Editing a nanobody against a bacterial cyclic nucleotide-binding domain-containing protein

The target is a bacterial cyclic nucleotide-binding domain-containing protein, or one domain of it: MFQPGPNEPLVATPAAIEMYTNETILKCFGVLRQLADQHQGLDYLQVFEAGDKPENLWFIEDGQGGAITALLPSDY

The starting nanobody, numbered sequentially: QLQLVESGGGLVQAGGSLRLSCTASGSTFDMGWFRQGPGKEREFVAVILWSGGTTYYVDSVKGRFTISRDNAKNTLYLQMNSLKSEDTAVYYCAARKGRRRGDKYWGKGTRVTVSS

This is the structural model for those sequences.
């Protein structure tokens, strides 16, 4: 279940940061947080499609006590 | 330890089809296919999620490849249609036993060669 709490860390792989930048990753995470609150949770893997990039941006919830990780599909 | 064994690779003419299989030695979480073409880095091909069976594909194979799984047989499939020379690669089955770091396992790969 993707429903990040206020204290759950967001981390990102180096490849995701290089392709999308921290700024874009944070904006996408903000959208997902709002959607997760609206829907009382989302599936544990979320995909942002970017037509102008070689790979889409993924977010995965690592489970209880873990982080939310921004990554590329090739990182998974 | 989870073991993954791929099969179904081979030589096929462009426009043809192949079906890859990957049998796991036990139950799995998410499963997927990756490939590595000659002189290239390994790339993601497709994943099927444990929850609900949701699938995602790299754009270059959408509409041509279909990932599926049979949980009763612990087997992952990749149906590859309308094959192109750029699909030539070693195809690797990958599986997780959970979302935790270090829970990812790889097969040894099966070679697919698409000739013109």

All structures and changes in binding are predictions, not measurements.

The first design makes the edits S51N, K97E and R100M. Binder Ser51 rests against target Tyr44, while Lys97 and Arg100, in the binder's CDR3 loop, have no lasting contacts. The combination is predicted to stabilize the complex and becomes the template for further edits. Asn51 and Glu97 find no steady partner, but Met100 settles against target Ile60, Thr69, Leu71 and Tyr76, and the backbones of binder Met100 and Arg101 hydrogen-bond to target Asp62. Covering this largely nonpolar patch plausibly helps, although the three edits are not separated here.

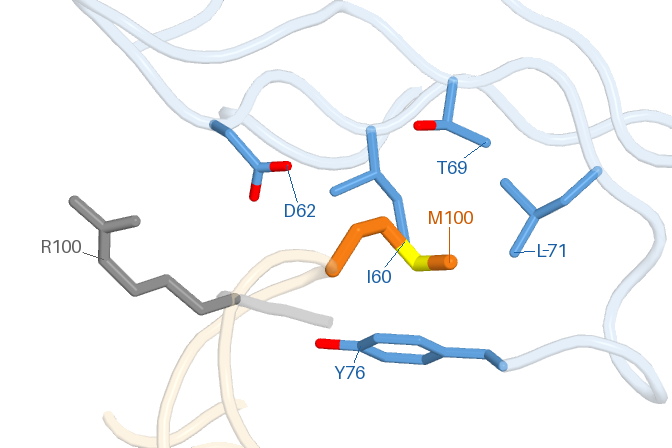
R100M beside target Ile60, Thr69, Leu71 and Tyr76, with the old side chain overlaid in gray, the new one in orange and the target in blue. Dashes in these pictures mark polar contacts in a single prediction; some don't hold up in repeat predictions, and the text doesn't count them.

The next design, R101K, replaces an arginine that lies against target Asp62 and Gly66. Predicted stability is essentially unchanged, and the template keeps arginine. Lysine loses the Gly66 contact but preserves the positive charge and the backbone hydrogen bond to Asp62, which may be enough.

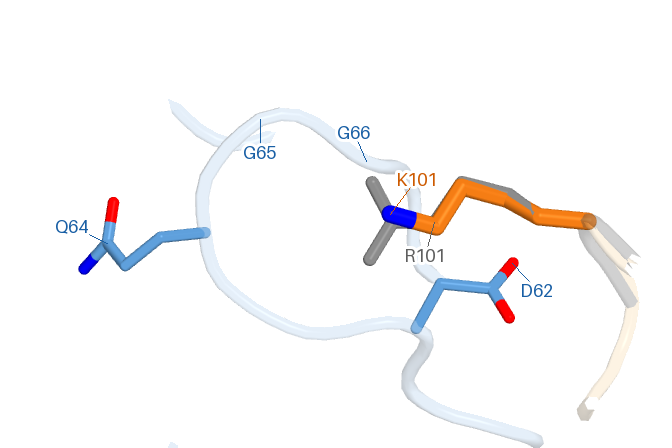
R101K beside target Asp62 and Gly66.

L49Q, R96K and R101A come together. Binder Leu49, in CDR2, touches target Tyr44 and Leu45, Arg96 hydrogen-bonds to the backbone of target Tyr76, and Arg101 meets target Asp62. The design is predicted to destabilize the complex. Gln49 hydrogen-bonds to target Asp43 and Tyr44, and Lys96 keeps the arginine's contacts. However, binder residues 100 and 101 lose their bonds to Asp62, and Met100 leaves target Ile60, suggesting that a displaced CDR3 outweighs the new bonds.

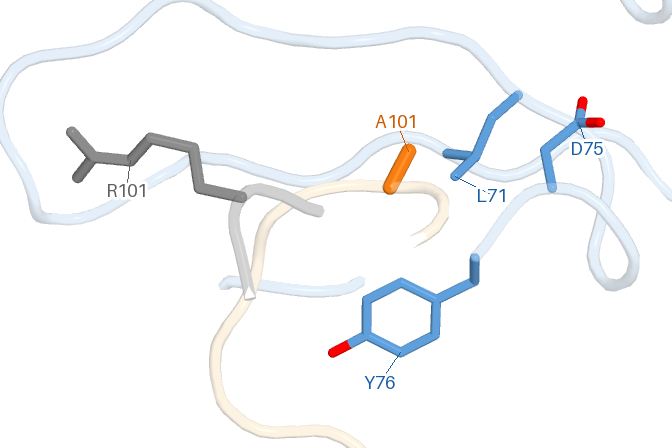
R101A beside target Leu71, Asp75 and Tyr76, with the old binder overlaid.

M100K changes only the methionine lying across target Ile60, Thr69, Leu71 and Tyr76. The predicted result is a strongly destabilized complex. Lys100 holds no steady contact, and neighboring Arg101 lets go of target Asp62. Like the original arginine, lysine probably stays off this patch because burying a charge there is costly.

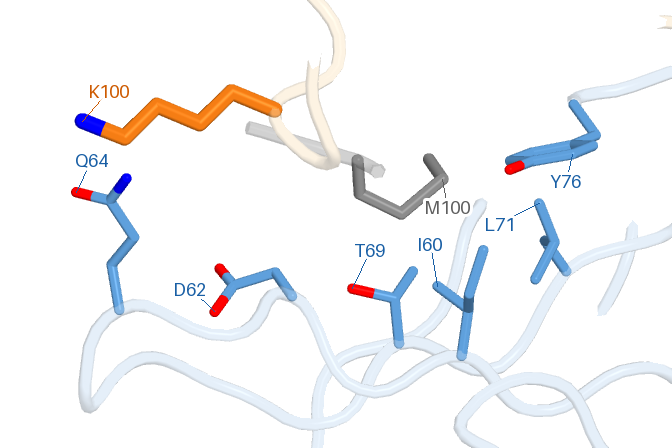
M100K beside target Ile60, Thr69, Leu71 and Tyr76.

Another design combines D30I, Y56W and R99E. Binder Asp30, in CDR1, hydrogen-bonds to target Tyr44 and Tyr76, and Tyr56 touches target Leu45 and Val47. Binder Arg99 lies along target Tyr44, Ile60 and Asp62 and bonds to the backbone of target Glu61. These edits are predicted to destabilize the complex greatly. No reliable pose emerges, so lost hydrogen bonds and repulsion near the acidic target residues are only possible causes.

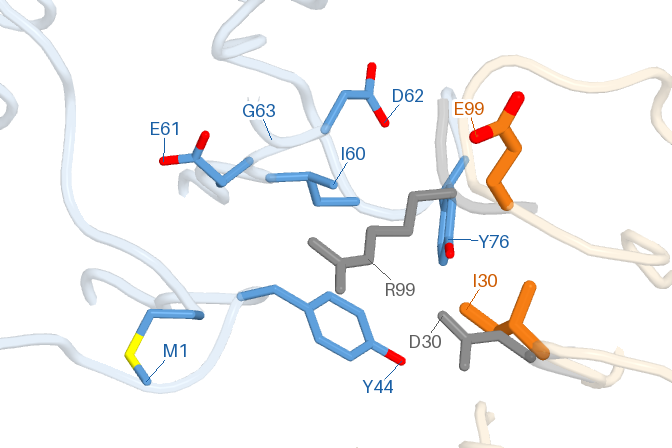
R99E and D30I, overlaid on the template pose near target Tyr44, Glu61, Asp62 and Tyr76.

L49R replaces the leucine that contacts target Tyr44 and Leu45. It is predicted to destabilize the complex. Arg49 forms a salt bridge with target Asp43 and bonds to the Leu45 backbone, but its packing on Leu45 is gone, as is that of binder Asp30 on Tyr44. As with glutamine, new polar contacts seem a poor exchange for leucine's nonpolar fit.

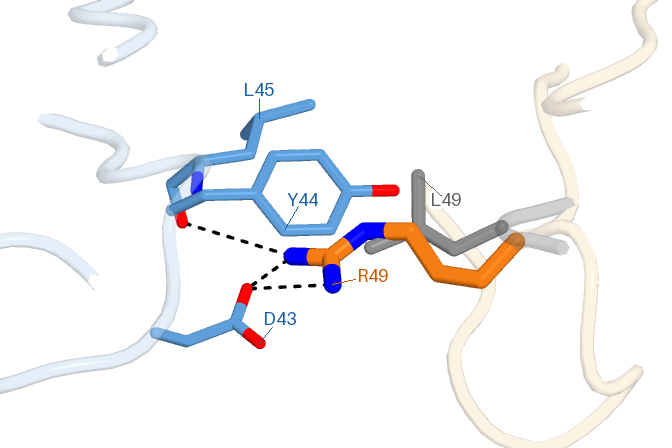
L49R beside target Asp43, Tyr44 and Leu45.

D30M, R99M and M100H alter the residues that respectively bridge target Tyr44 and Tyr76, bond to target Glu61, and cover the patch around target Ile60. A large destabilization is predicted, with no dependable binding geometry. Methionine cannot reproduce the hydrogen bonds of aspartate or arginine, and histidine is more polar than methionine, so any of the edits could contribute.

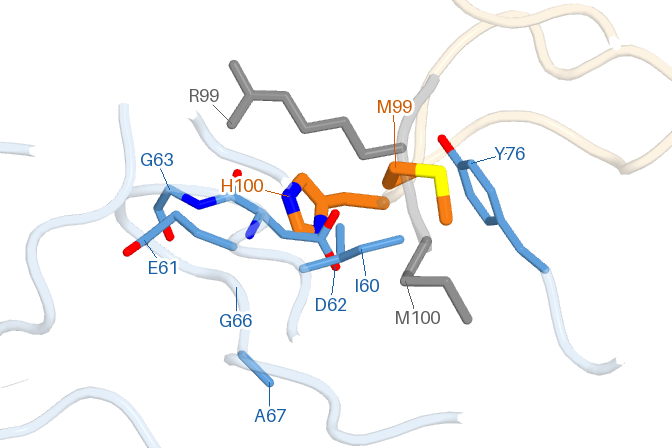
R99M and M100H, overlaid on the template pose near target Ile60, Glu61 and Asp62.

Y56V edits the tyrosine just beyond CDR2 that leans on target Leu45 and Val47. This design is predicted to stabilize the complex and becomes the template. Val56 contacts target Val47 and Trp58, and a compact nonpolar side chain may fit these strands more closely. Elsewhere, binder Arg101 gains a salt bridge with target Asp62 while binder Phe44 loses a backbone hydrogen bond to target Ser74, so the effect may be partly indirect.

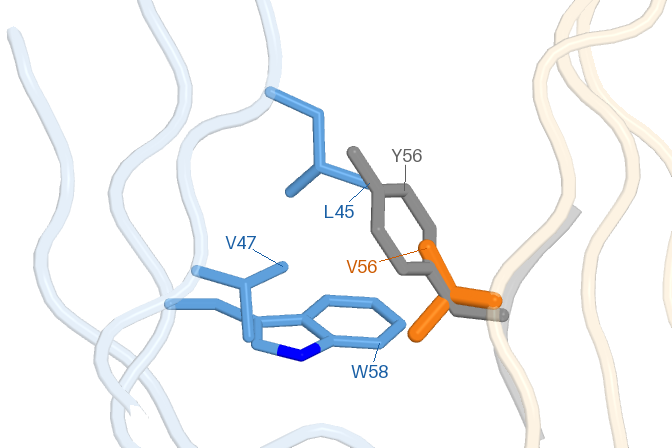
Y56V beside target Leu45, Val47 and Trp58.

F29Y, R99Y and R101Y introduce three tyrosines. Binder Phe29 touches target Tyr44, while the two arginines engage target Glu61, Asp62 and Gly65. The complex is predicted to be much less stable, and the binder cannot be placed with confidence. Removing two positive charges beside an acidic stretch is a plausible cause.

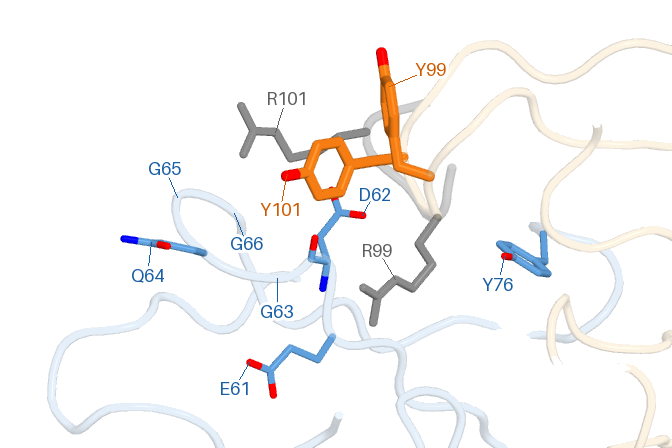
R99Y and R101Y, overlaid on the template pose near target Glu61, Asp62 and Gly65.

F29I, R99A and R101Y revisit the same contacts with target Tyr44 and the acidic stretch. Strong destabilization is again predicted, without a trustworthy pose. Both designs remove the same arginines, which hints at their importance, though both also change binder Phe29.

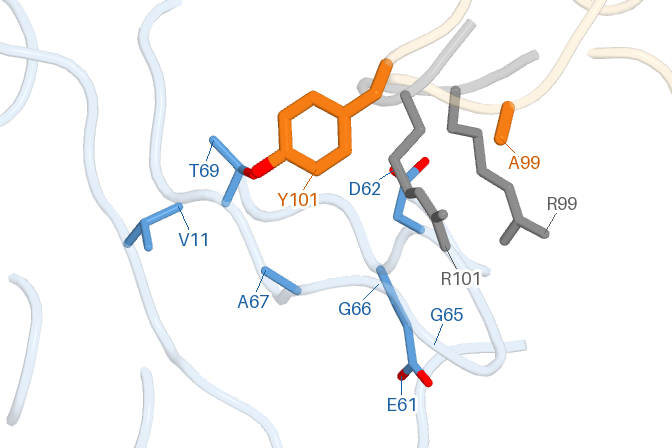
R101Y and R99A, overlaid on the template pose near target Glu61, Asp62 and Gly66.

R96V replaces the arginine that lies against target Tyr76 and hydrogen-bonds to its backbone. This single edit is predicted to destabilize the complex sharply. Valine only grazes Tyr76, and binder Asp30, Phe34 and Val47 lose packing against target Tyr76, Ser74 and Trp58, respectively. Tyr76 ends the modelled chain, so a long, positive hydrogen-bond donor probably suits its terminal carboxylate.

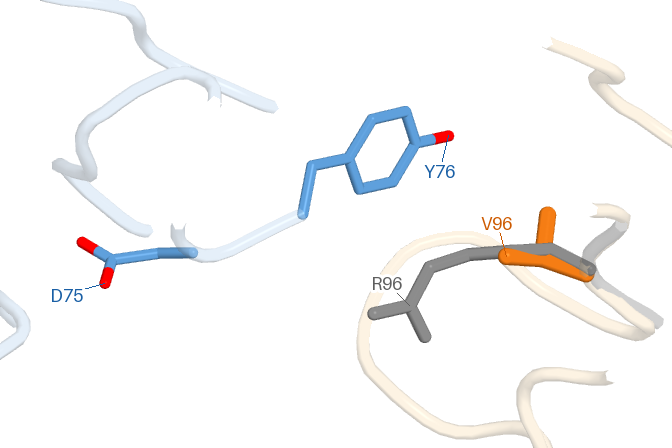
R96V beside target Asp75 and Tyr76.

The next design carries N51E, V56K and R99Y. In the current template, Asn51 bonds to target Asp43 and touches target Tyr44, Val56 meets target Val47 and Trp58, and Arg99 bonds to target Glu61. The prediction is a greatly destabilized complex with no settled pose. An acid beside Asp43, a charge on nonpolar strands and the missing arginine are all candidate causes.

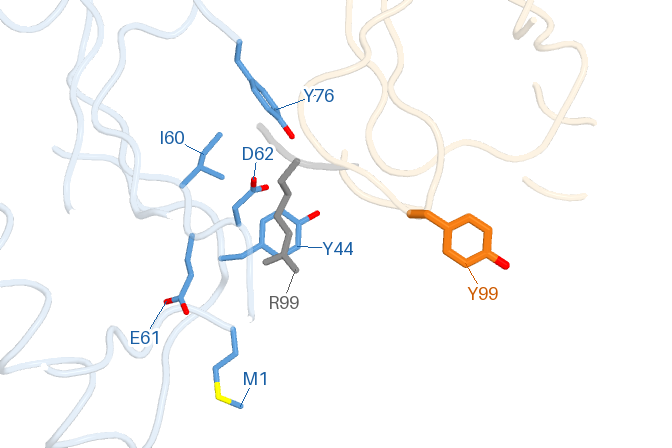
R99Y, overlaid on the template pose near target Tyr44, Ile60, Glu61 and Asp62.

R96L, R99W and M100Y change CDR3 residues that contact target Tyr76, Glu61 and the Ile60 patch, respectively. Together they are predicted to destabilize the complex severely. No credible pose is available to explain this, but added bulk apparently does not replace the template's specific contacts.

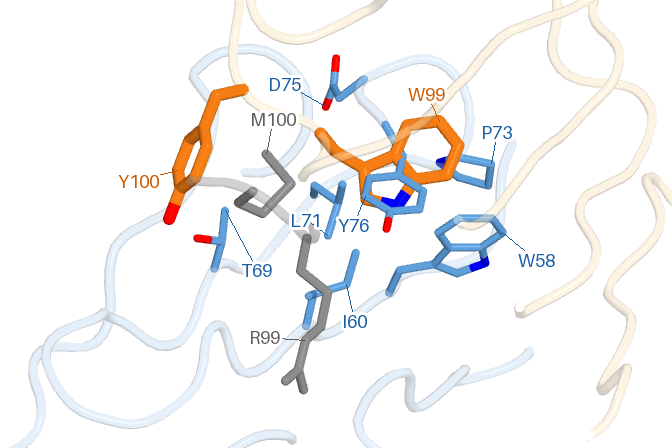
M100Y and R99W, overlaid on the template pose near target Ile60, Leu71 and Tyr76.

V47I, T54R and R96P follow. Binder Val47 touches target Trp58, Thr54 brushes target Asp43, and Arg96 holds target Tyr76. The design is predicted to be strongly destabilizing, and its placement is uncertain. Proline cannot supply arginine's hydrogen bond and may distort CDR3, although the other edits could also matter.

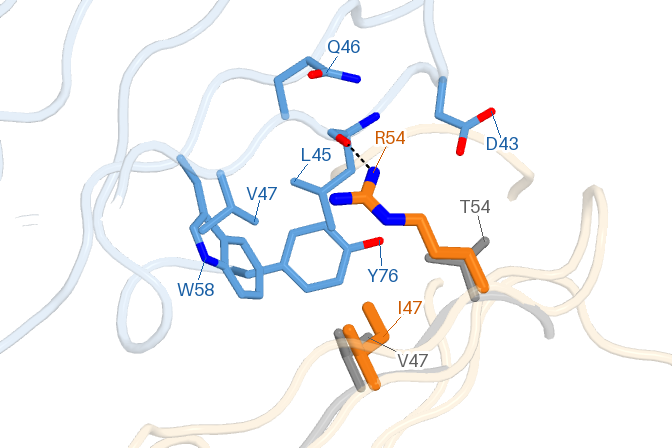
T54R and V47I, overlaid on the template pose near target Asp43 and Trp58.

D30E, V56Y and R101Q lengthen the acid between target Tyr44 and Tyr76, restore tyrosine beside target Val47, and neutralize the partner of target Asp62. A large loss of stability is predicted, with no well-defined pose. The design undoes the favorable Y56V edit, but the share of the other two changes is unknown.

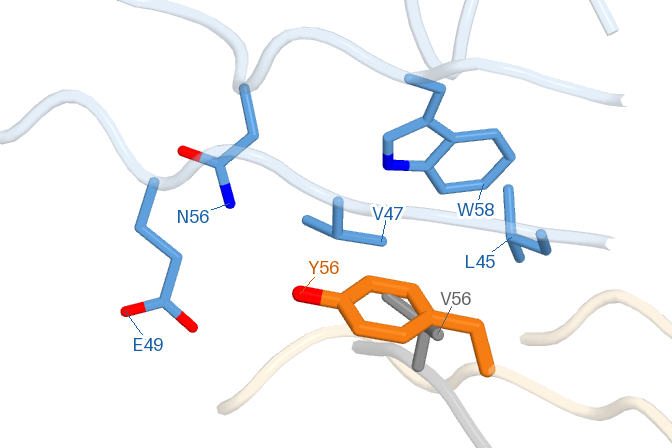
V56Y, overlaid on the template pose near target Leu45, Val47 and Trp58.

M100Y alone replaces the methionine on target Ile60, Thr69, Leu71 and Tyr76. It is predicted to destabilize the complex greatly. Tyr100 lies instead along target Glu61 to Gln64, the pose shifts, and binder Asp30 and Asn51 lose packing on target Tyr44. The patch seems to accept a slim, flexible side chain more readily than a rigid ring.

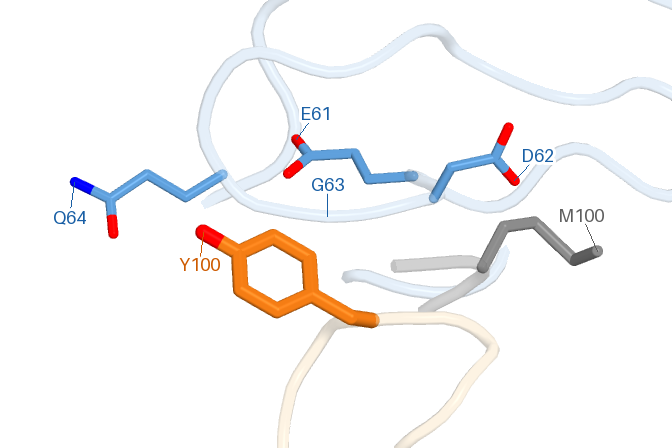
M100Y beside target Glu61 to Gln64, with the old binder overlaid.

R96L puts leucine in place of the arginine bonded to target Tyr76. The complex is predicted to be far less stable, and no reliable pose is found. Together with R96V, this suggests that nonpolar packing cannot substitute for arginine's reach, charge and hydrogen bonding.

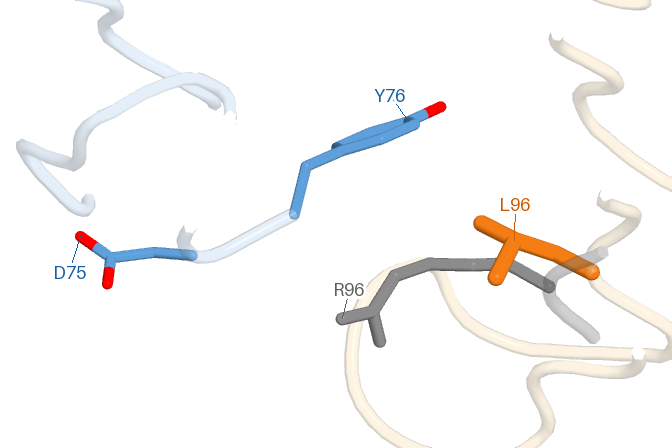
R96L, overlaid on the template pose near target Asp75 and Tyr76.

The best design carries S51N, Y56V, K97E and R100M. It is predicted to form a far more stable complex than the starting nanobody, with moderate confidence in the modelled interface.

Its sequence is: QLQLVESGGGLVQAGGSLRLSCTASGSTFDMGWFRQGPGKEREFVAVILWNGGTTVYVDSVKGRFTISRDNAKNTLYLQMNSLKSEDTAVYYCAAREGRMRGDKYWGKGTRVTVSS

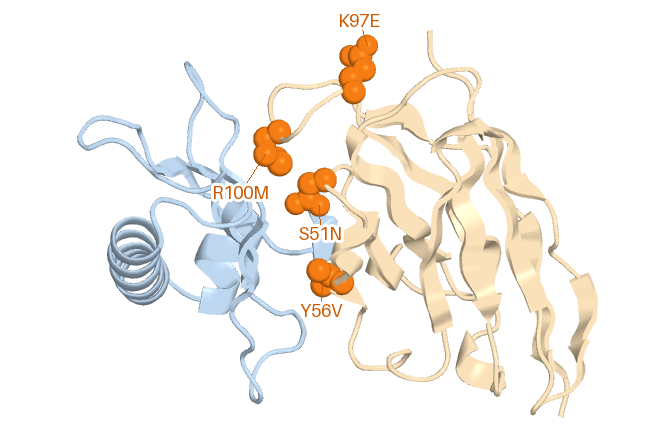
The final complex, with the target in pale blue, the binder in pale orange and the edited side chains as orange spheres.

For this target, the predictions favor a CDR3 that combines a flexible nonpolar residue with positive neighbors. Binder Met100 covers the patch around target Ile60 and Leu71, Arg96 holds target Tyr76, and Arg99 and Arg101 meet target Glu61 and Asp62. Lysine appears tolerated at 101, and the case for Arg99 rests only on combined edits. Outside CDR3, they favor nonpolar Leu49 and compact Val56 against target Tyr44, Leu45, Val47 and Trp58, with less direct support for binder Asp30 bridging the two target tyrosines. They disfavor a positive charge or a bulky ring at binder position 100, a nonpolar residue at 96, and trading the packing at 49 for polar contacts.